The site on this target, an antitoxin Xre/MbcA/ParS-like toxin-binding domain-containing protein from Bacteroidota, poses a mixed chemical problem. Its helices and loops place oily side chains beside charged arginines and exposed backbone, so a binder has to cover nonpolar surface while replacing the water it strips from polar groups. The binder here is an antibody Fv. All structures and binding effects described below come from computation, and none has been measured.

Target sequence: MIKLEQYYPGDEEWTAFSTLYRSMPQLAVLTELKNRFLDESLVYVIVGIVGDAALAWAERKIPALDHLRPVDCVGNTGLERRLKTMLMRMG

Starting design: VH: EVQLVQSGAEVKKPGASVKVSCKASGYTFTDYVMHWVRQAPGQGLEWIGYIRPATGRPTYRRKFQGRVTMTADTSTSTVYMELSSLRSEDTAVYYCARGPDIDYTTWALDYWGQGTLVTVSS VL: DVQVTQSPSSLSASVGDRVTITCRSSQSSRNRVFYNLLSWYLHKPGKAPQLLIYEVSNRASGVPDRFSGSGSGTDFTLTISSLQPEDFATYYCQQKEIGSATFGQGTKVEIK

Backbone model:
Amino acid sequence: MIKLEQYYPGDEEWTAFSTLYRSMPQLAVLTELKNRFLDESLVYVIVGIVGDAALAWAERKIPALDHLRPVDCVGNTGLERRLKTMLMRMG
Amino acid sequence: EVQLVQSGAEVKKPGASVKVSCKASGYTFTDYVMHWVRQAPGQGLEWIGYIRPATGRPTYRRKFQGRVTMTADTSTSTVYMELSSLRSEDTAVYYCARGPDIDYTTWALDYWGQGTLVTVSS
Amino acid sequence: DVQVTQSPSSLSASVGDRVTITCRSSQSSRNRVFYNLLSWYLHKPGKAPQLLIYEVSNRASGVPDRFSGSGSGTDFTLTISSLQPEDFATYYCQQKEIGSATFGQGTKVEIK
Repeated sequence: MIKLEQYYPGDEEWTAFSTLYRSMPQLAVLTELKNRFLDESLVYVIVGIVGDAALAWAERKIPALDHLRPVDCVGNTGLERRLKTMLMRMG
Repeated sequence: EVQLVQSGAEVKKPGASVKVSCKASGYTFTDYVMHWVRQAPGQGLEWIGYIRPATGRPTYRRKFQGRVTMTADTSTSTVYMELSSLRSEDTAVYYCARGPDIDYTTWALDYWGQGTLVTVSS
Repeated sequence: DVQVTQSPSSLSASVGDRVTITCRSSQSSRNRVFYNLLSWYLHKPGKAPQLLIYEVSNRASGVPDRFSGSGSGTDFTLTISSLQPEDFATYYCQQKEIGSATFGQGTKVEIK
């Protein structure tokens, strides 16, 4: 059984990936997501990949996260790495 | 039951554009993503990009960035791929192929269209 | 771009033979996130490609159990345990990477 966080490449690699999403269109959901995730790099990537549905998506149990919600990954290093790994696989 | 039916063959001159369609049936169109893959004569398969019909957001291979546009029409369950500034090396059979949506991160092109031959000649 | 090289480029075999095709990708530490995102396809002229294996070793629906996949990291193998007449085709692996997914150059399996 393989957990996604085992494939996490490191913080340097995450930071480089997240810069692909820094030039995003202004979306109404961006401000609310910044309040939920605290890590702005996660917000930019989530909005960039998911789009307008990002807030609803962040509250939904996600199969690739072992049915955790993206918002439930906040504050836990291992679960944040799982979420980041999932997002990098989407890019 | 799942079917992807593509538009017919096209002949184009260099510098023109082509728009290929892919109509999906037999599944919930917005639950999956749609990929485009091509094969030039005597060559292997080449991935072009995909679009999420649920959002209309595409992801393109860097090589095609600026020349390719993918769109989706959820009312007709149809995806379109437009390739502009055509050159002779763009002569290929173009395939649409279905893959899992982003919630699964699986990379699997499980159903394919029949292919559309695009010939670019002067 | 990740380089994906299949070996051999072609082979001749008889019905009943065991066939092994390898797929090797160039990798950096950045590509660790994609290590298990390797799939295999079968393609016959005039037909659409067909998914055989996804995530290294999972058979797609309806694919016979004579097809198996294995490997890890940068080295992957497709094995056909007993070649059948319908298996003469070109086989492709595909490796996911950031912003792309690269097919190998293909391995043509021909009748001997």

Numbering is sequential along each chain, and binder residues carry the prefix VH or VL. Each round is compared with the template, meaning the best design so far.

## Round 1: VL Ser29Tyr

If VL Ser29Tyr is made, predicted binding is essentially untouched. This CDR-L1 serine only grazes target Pro9 and Glu13, and the larger tyrosine finds no lasting partner. VL Arg32 also loses its packing against target Tyr7, at no evident cost. The starting design remains the template.

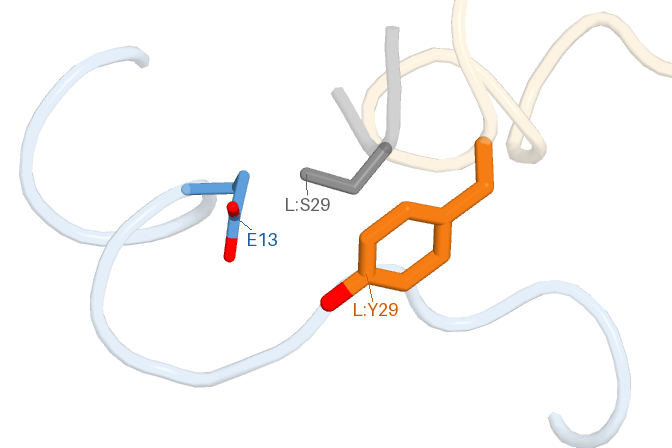
VL Ser29Tyr is shown near target Glu13, with the old side chain gray, the new one orange and the target blue. The close-ups each come from a single predicted structure, whose polar contacts are dashed; the discussion ignores those that don't recur across predictions.

## Round 2: VL Val33Met

With VL Val33Met, the binder is expected to bind much as before. The CDR-L1 valine rests on target Thr85 and Met88, and its backbone hydrogen-bonds to target Arg89. Methionine keeps all of this and also reaches target Pro9, which suggests that valine already covers the useful surface. The mutation is not kept.

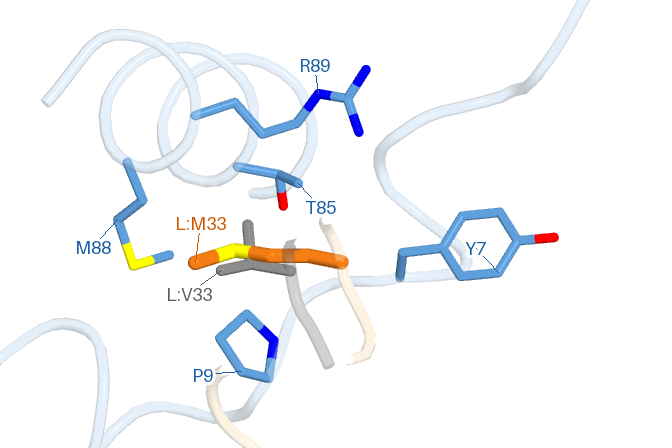
VL Val33Met is shown among target Pro9, Thr85, Met88 and Arg89.

## Round 3: VL Phe34Pro

The computed call for VL Phe34Pro is that binding is sharply down. In the template, this CDR-L1 phenylalanine lies against target Met88 and Arg89. The mutant cannot be placed reliably on the target, so its contacts are unknown. Proline removes the aromatic ring and the backbone NH while restricting backbone rotation, and it may distort the loop. Phenylalanine stays.

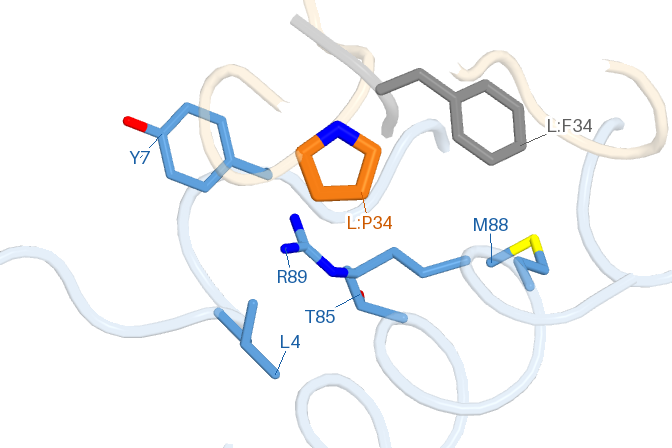
VL Phe34Pro is drawn with target Tyr7, Thr85, Met88 and Arg89.

## Round 4: VL Ser29Tyr and VL Ile98Val

With VL Ser29Tyr and VL Ile98Val both included, the binder is predicted to track the template closely. This time the tyrosine settles against target Glu13, which serine only brushes. In CDR-L3, valine meets target Phe17 as isoleucine does, so a branched nonpolar side chain one carbon shorter seems sufficient. Neither mutation is carried forward.

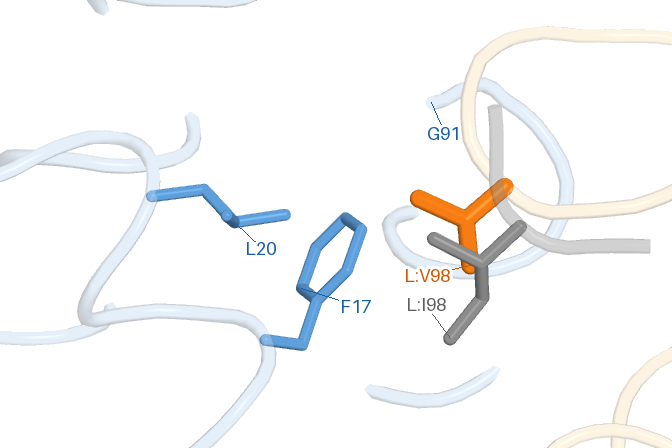
VL Ile98Val appears with target Phe17, Leu20 and Gly91.

## Round 5: VL Tyr35Trp

The modeled complex suggests that VL Tyr35Trp leaves binding about the same. The CDR-L1 tyrosine sits against target Tyr7, whereas tryptophan only skims it. A larger ring thus gives no better fit here, and the template is unchanged.

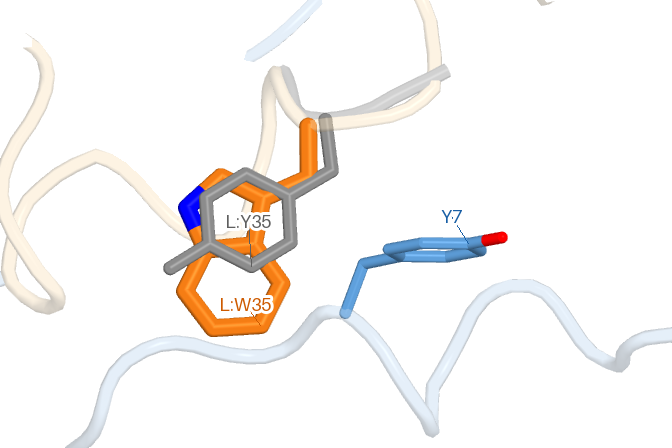
VL Tyr35Trp is shown beside target Tyr7.

## Round 6: VH Arg52Val and VL Gly99Asn

If VH Arg52Val and VL Gly99Asn are made together, binding is expected to hold steady. The CDR-H2 arginine has only glancing contact with target Ile49 and Val50, and valine with Ile49 alone. In CDR-L3, asparagine preserves the glycine's hydrogen bond with target Gly91, a bond between backbones that needs no particular side chain.

Elsewhere, VH Tyr104 leaves target Pro63 and replaces VH Ile102 on target Met90, while VH Asp103 comes off target Ile62. Neither mutation is kept.

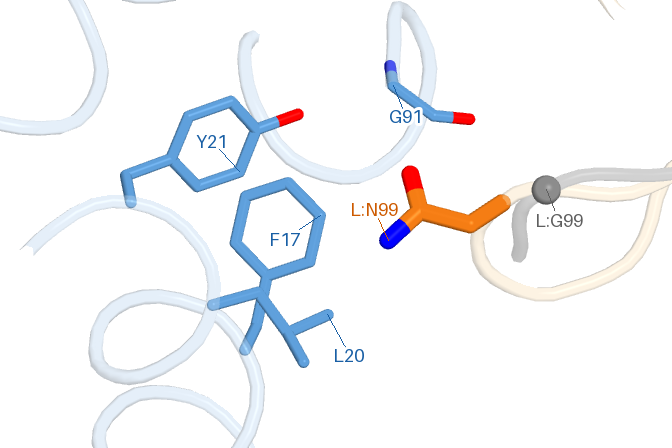
VL Gly99Asn is drawn with target Phe17, Leu20, Tyr21 and Gly91.

## Round 7: VH Thr105Val and VL Ser29Leu

With VH Thr105Val and VL Ser29Leu, the modeled binder may well bind just as before. Replacing the CDR-H3 threonine's hydroxyl with a methyl keeps contact with target Met86 and trades target Arg89 for Ala64, a reasonable partner for a nonpolar group. The leucine, like the serine, only grazes target Pro9 and Glu13. The template stands.

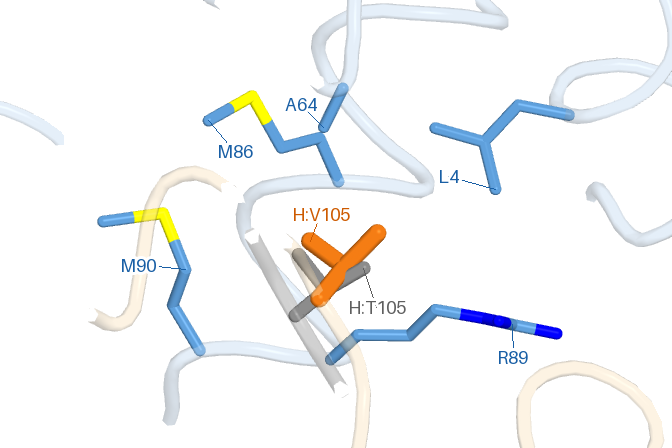
VH Thr105Val appears among target Ala64, Met86, Arg89 and Met90.

## Round 8: VH Arg57Lys and VL Ile98Val

For VH Arg57Lys with VL Ile98Val, the prediction is that binding is flat. The CDR-H2 arginine hydrogen-bonds to the backbone of target Gly48 and leans on Gly51. Lysine, also a long cationic donor, bonds to the backbones of target Gly48 and Ile49 and appears to do an equivalent job. The valine again holds target Phe17, while VL Arg30 slips off target Glu13. Both mutations are set aside.

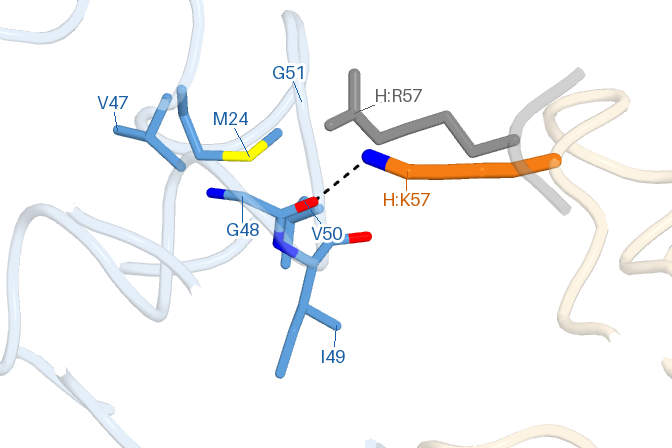
VH Arg57Lys is shown with target Gly48, Ile49, Val50 and Gly51.

## Round 9: VL Arg32Tyr

Carrying VL Arg32Tyr, the binder is expected to stay level with the template. This CDR-L1 arginine lies against target Tyr7 and hydrogen-bonds to the backbone of target Gln6. Tyrosine keeps only the packing, so the hydrogen bond and positive charge seem to contribute little on balance. Arginine remains.

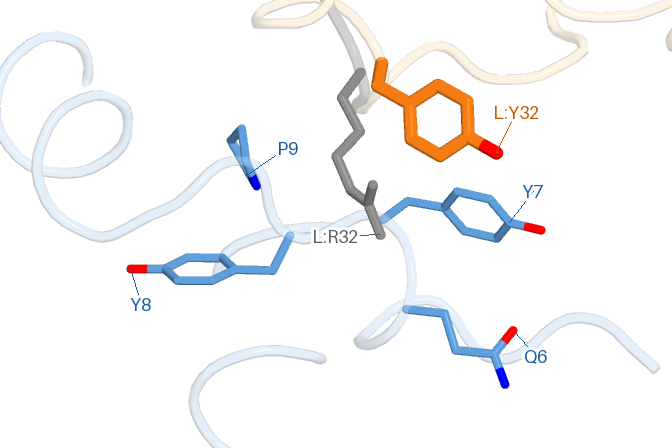
VL Arg32Tyr is drawn beside target Gln6, Tyr7, Tyr8 and Pro9.

## Round 10: VL Asn36Trp

The modeled complex indicates that VL Asn36Trp neither tightens nor loosens binding appreciably. The CDR-L1 asparagine hydrogen-bonds to target Arg89, while tryptophan instead lies against target Ile2 and Tyr7. The added nonpolar contact may offset the lost polar one. The mutation is not adopted.

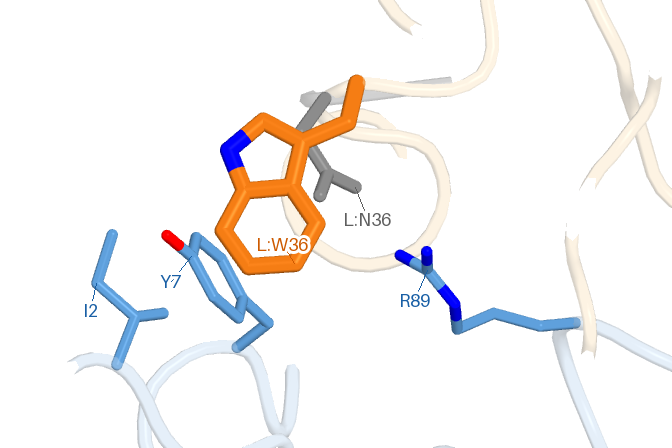
VL Asn36Trp appears with target Ile2, Tyr7 and Arg89.

## Round 11: VL Arg32Leu and VL Phe34Met

If VL Arg32Leu and VL Phe34Met are combined, predicted binding hardly moves. Leucine keeps the contact with target Tyr7 but gives up the bond to the Gln6 backbone. Methionine stays on target Arg89 without the phenylalanine's contact to Met88, and the VL Tyr35 backbone gains a hydrogen bond to target Arg89.

An aromatic ring therefore looks dispensable at VL position 34, which points to backbone effects as proline's likelier problem in round 3. The template is retained.

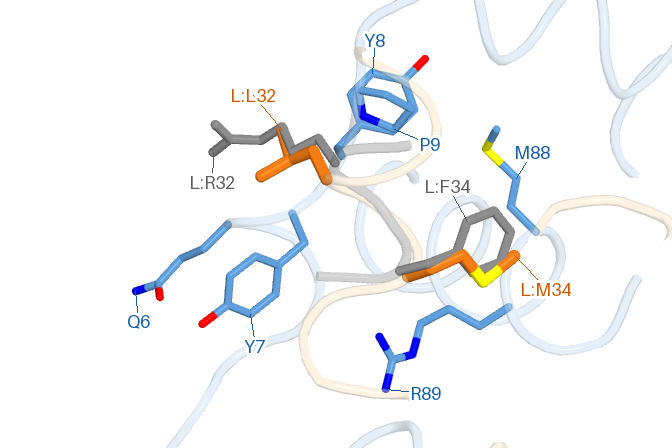
VL Arg32Leu and VL Phe34Met are shown with target Gln6, Tyr7, Met88 and Arg89.

## Round 12: VH Ala54Gly

With VH Ala54Gly, the binder is predicted to bind more avidly. Neither residue at this CDR-H2 position makes a lasting contact with the target. The gains appear in other loops: VH Trp107 hydrogen-bonds to the backbone of target Arg89, and the VL Tyr35 backbone bonds to the same residue.

Glycine permits backbone angles that alanine disfavors and may let the Fv seat differently, although the contacts do not show how. The VL Tyr35 bond also forms in round 11 without a net gain, so it is unlikely to be the whole explanation. This variant becomes the template.

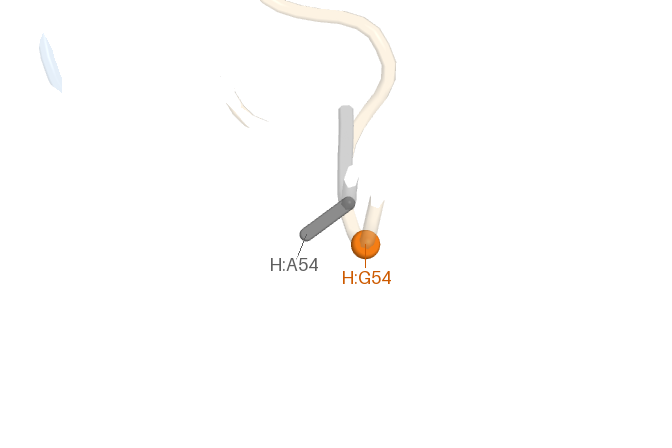
VH Ala54Gly is shown with no target residue close enough to draw.

## Round 13: VH Asp101Ser and VH Tyr104Glu

The computed call for VH Asp101Ser with VH Tyr104Glu is that binding is up. Both lie in CDR-H3. Neither aspartate nor serine engages the target steadily, and where the tyrosine rests on target Pro63, glutamate only brushes Met90.

The surrounding interface rearranges. VH Arg52 and VH Thr55 close onto target Ile49, and VH Arg52 replaces VH Tyr50 in bonding to the target Met90 backbone. VH Ile102 loses its contact with that methionine, and VH Asp103 its hydrogen bond to target Trp57. Moving a negative charge along the loop and removing a bulky ring may help indirectly, but neither mutation can be credited alone. Both join the template.

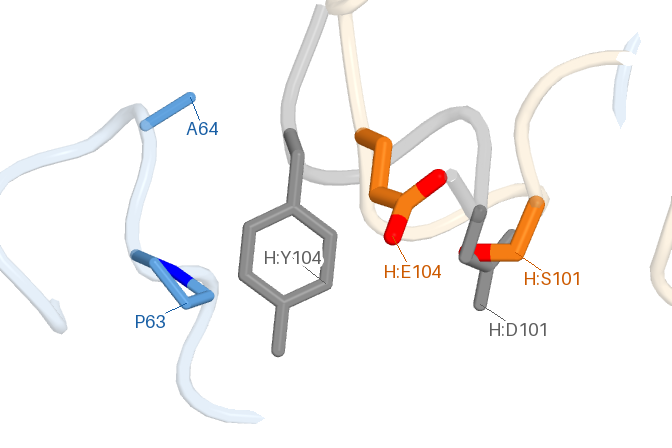
VH Tyr104Glu and VH Asp101Ser are drawn with target Pro63 and Ala64.

## Round 14: VH Arg52Glu and VL Arg32Lys

As long as VH Arg52Glu and VL Arg32Lys are included, the binder is expected to fall far short of the template. VH Arg52 now lies against target Ile49 and bonds to the Met90 backbone, whereas glutamate only skims target Gly48 and Ile49. VH Thr55 also leaves target Ile49, and VH Trp107 loses its hold on target Arg89 and Met90. The lysine, replacing an arginine now only loosely in touch, meets target Tyr7 and bonds to the Tyr8 backbone.

Since VL position 32 tolerates other residues in earlier rounds, the charge reversal is the likelier cause, though it is not tested alone. A carboxylate cannot donate a hydrogen bond as arginine does. Valine cannot either, but it is tolerated in round 6 on a template where this arginine is scarcely engaged. Both mutations are dropped.

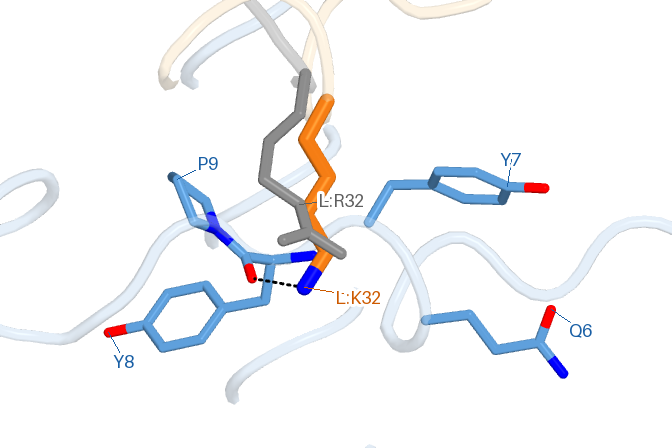
VL Arg32Lys appears beside target Gln6, Tyr7, Tyr8 and Pro9.

## Round 15: VL Leu37Asp

The modeled complex suggests that VL Leu37Asp tightens binding relative to the template. The CDR-L1 leucine presses against target Arg89, while aspartate touches it only lightly and shows no salt bridge. VH Thr105 gains hydrogen bonds to that arginine through both backbone and side chain, and VH Trp107 gains contact with target Gly91, although VL Phe34 loses target Met88.

A smaller, negative neighbor may give the arginine a more favorable electrostatic setting and room to reach polar partners. The mutation enters the template.

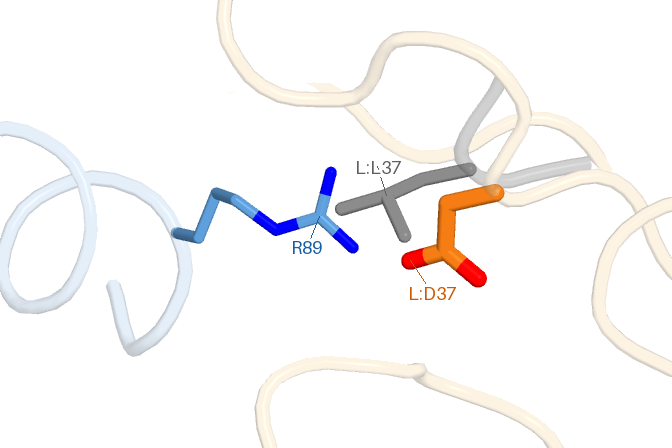
VL Leu37Asp is shown next to target Arg89.

## Round 16: VH Tyr50Ile and VL Tyr35Trp

If VH Tyr50Ile and VL Tyr35Trp are made, predicted binding is compromised. The CDR-H2 tyrosine now hydrogen-bonds to the backbone of target Gly91, while isoleucine, lacking a hydroxyl, makes no stable contact. Tryptophan keeps the VL tyrosine's packing against target Ile2 and Tyr7 and adds Leu4 and Arg89, but loses the backbone bond to Arg89.

VH Thr105 also loses both bonds to that arginine, and VH Trp107 leaves target Gly91. New contacts evidently do not compensate: VH Ile102 meets target Val50, and VH Trp107 and VL Arg32 bond to the backbones of target Met90 and Tyr8, respectively. Round 5 casts suspicion on VH Tyr50Ile, but the template differs, so either mutation could contribute. Neither is kept.

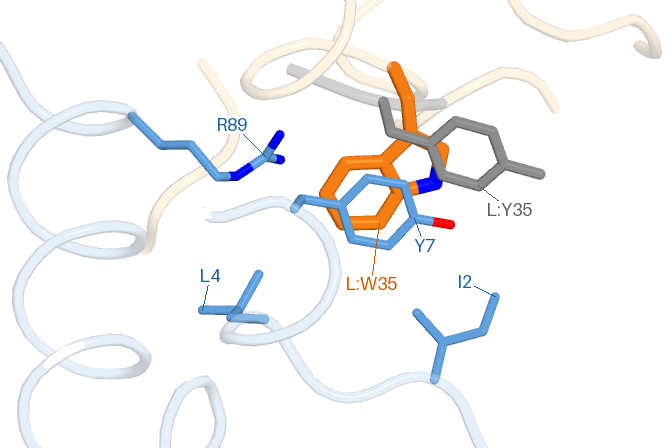
VL Tyr35Trp is drawn with target Ile2, Leu4, Tyr7 and Arg89.

## The resulting design

The best design of the series carries VH Ala54Gly, VH Asp101Ser, VH Tyr104Glu and VL Leu37Asp. Its predicted binding is far better than that of the start, and its interface is modeled with confidence.

Final design: VH: EVQLVQSGAEVKKPGASVKVSCKASGYTFTDYVMHWVRQAPGQGLEWIGYIRPGTGRPTYRRKFQGRVTMTADTSTSTVYMELSSLRSEDTAVYYCARGPSIDETTWALDYWGQGTLVTVSS VL: DVQVTQSPSSLSASVGDRVTITCRSSQSSRNRVFYNDLSWYLHKPGKAPQLLIYEVSNRASGVPDRFSGSGSGTDFTLTISSLQPEDFATYYCQQKEIGSATFGQGTKVEIK

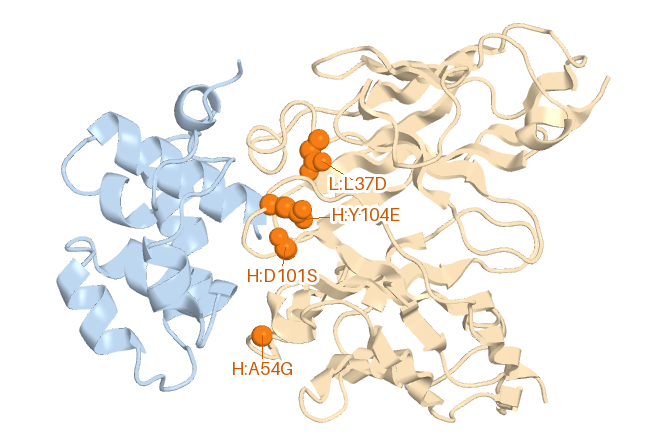
The whole final complex shows the target in pale blue and the binder in pale orange, with side chains that differ from the start as orange spheres.

## What the target wants

The predictions favor a binder that surrounds target Arg89, Met90 and Gly91 with hydrogen-bond partners. Arg89 is held by VH Thr105, VH Trp107 and the backbones of VL Val33 and VL Tyr35. The Met90 backbone pairs with VH Arg52, and Gly91 with VH Tyr50, VL Lys96 and the VL Gly99 backbone. In this arrangement, donor side chains at VH positions 50 and 52 look worth preserving. VH Asp103 adds a salt bridge to target Arg60, though no round tests it.

Around that center, the models accept varied nonpolar packing: valine or methionine at VL position 33, phenylalanine or methionine at VL 34, and isoleucine or valine at VL 98. They favor several residues that make little direct contact, namely glycine at VH 54, serine and glutamate together at VH 101 and 104, and aspartate at VL 37 near target Arg89. Extra bulk at VL 29, 35 or 36 brings no predicted gain. The predictions argue against proline at VL 34 and, with less certainty because the mutations come in pairs, against an acid at VH 52 or loss of the tyrosine at VH 50.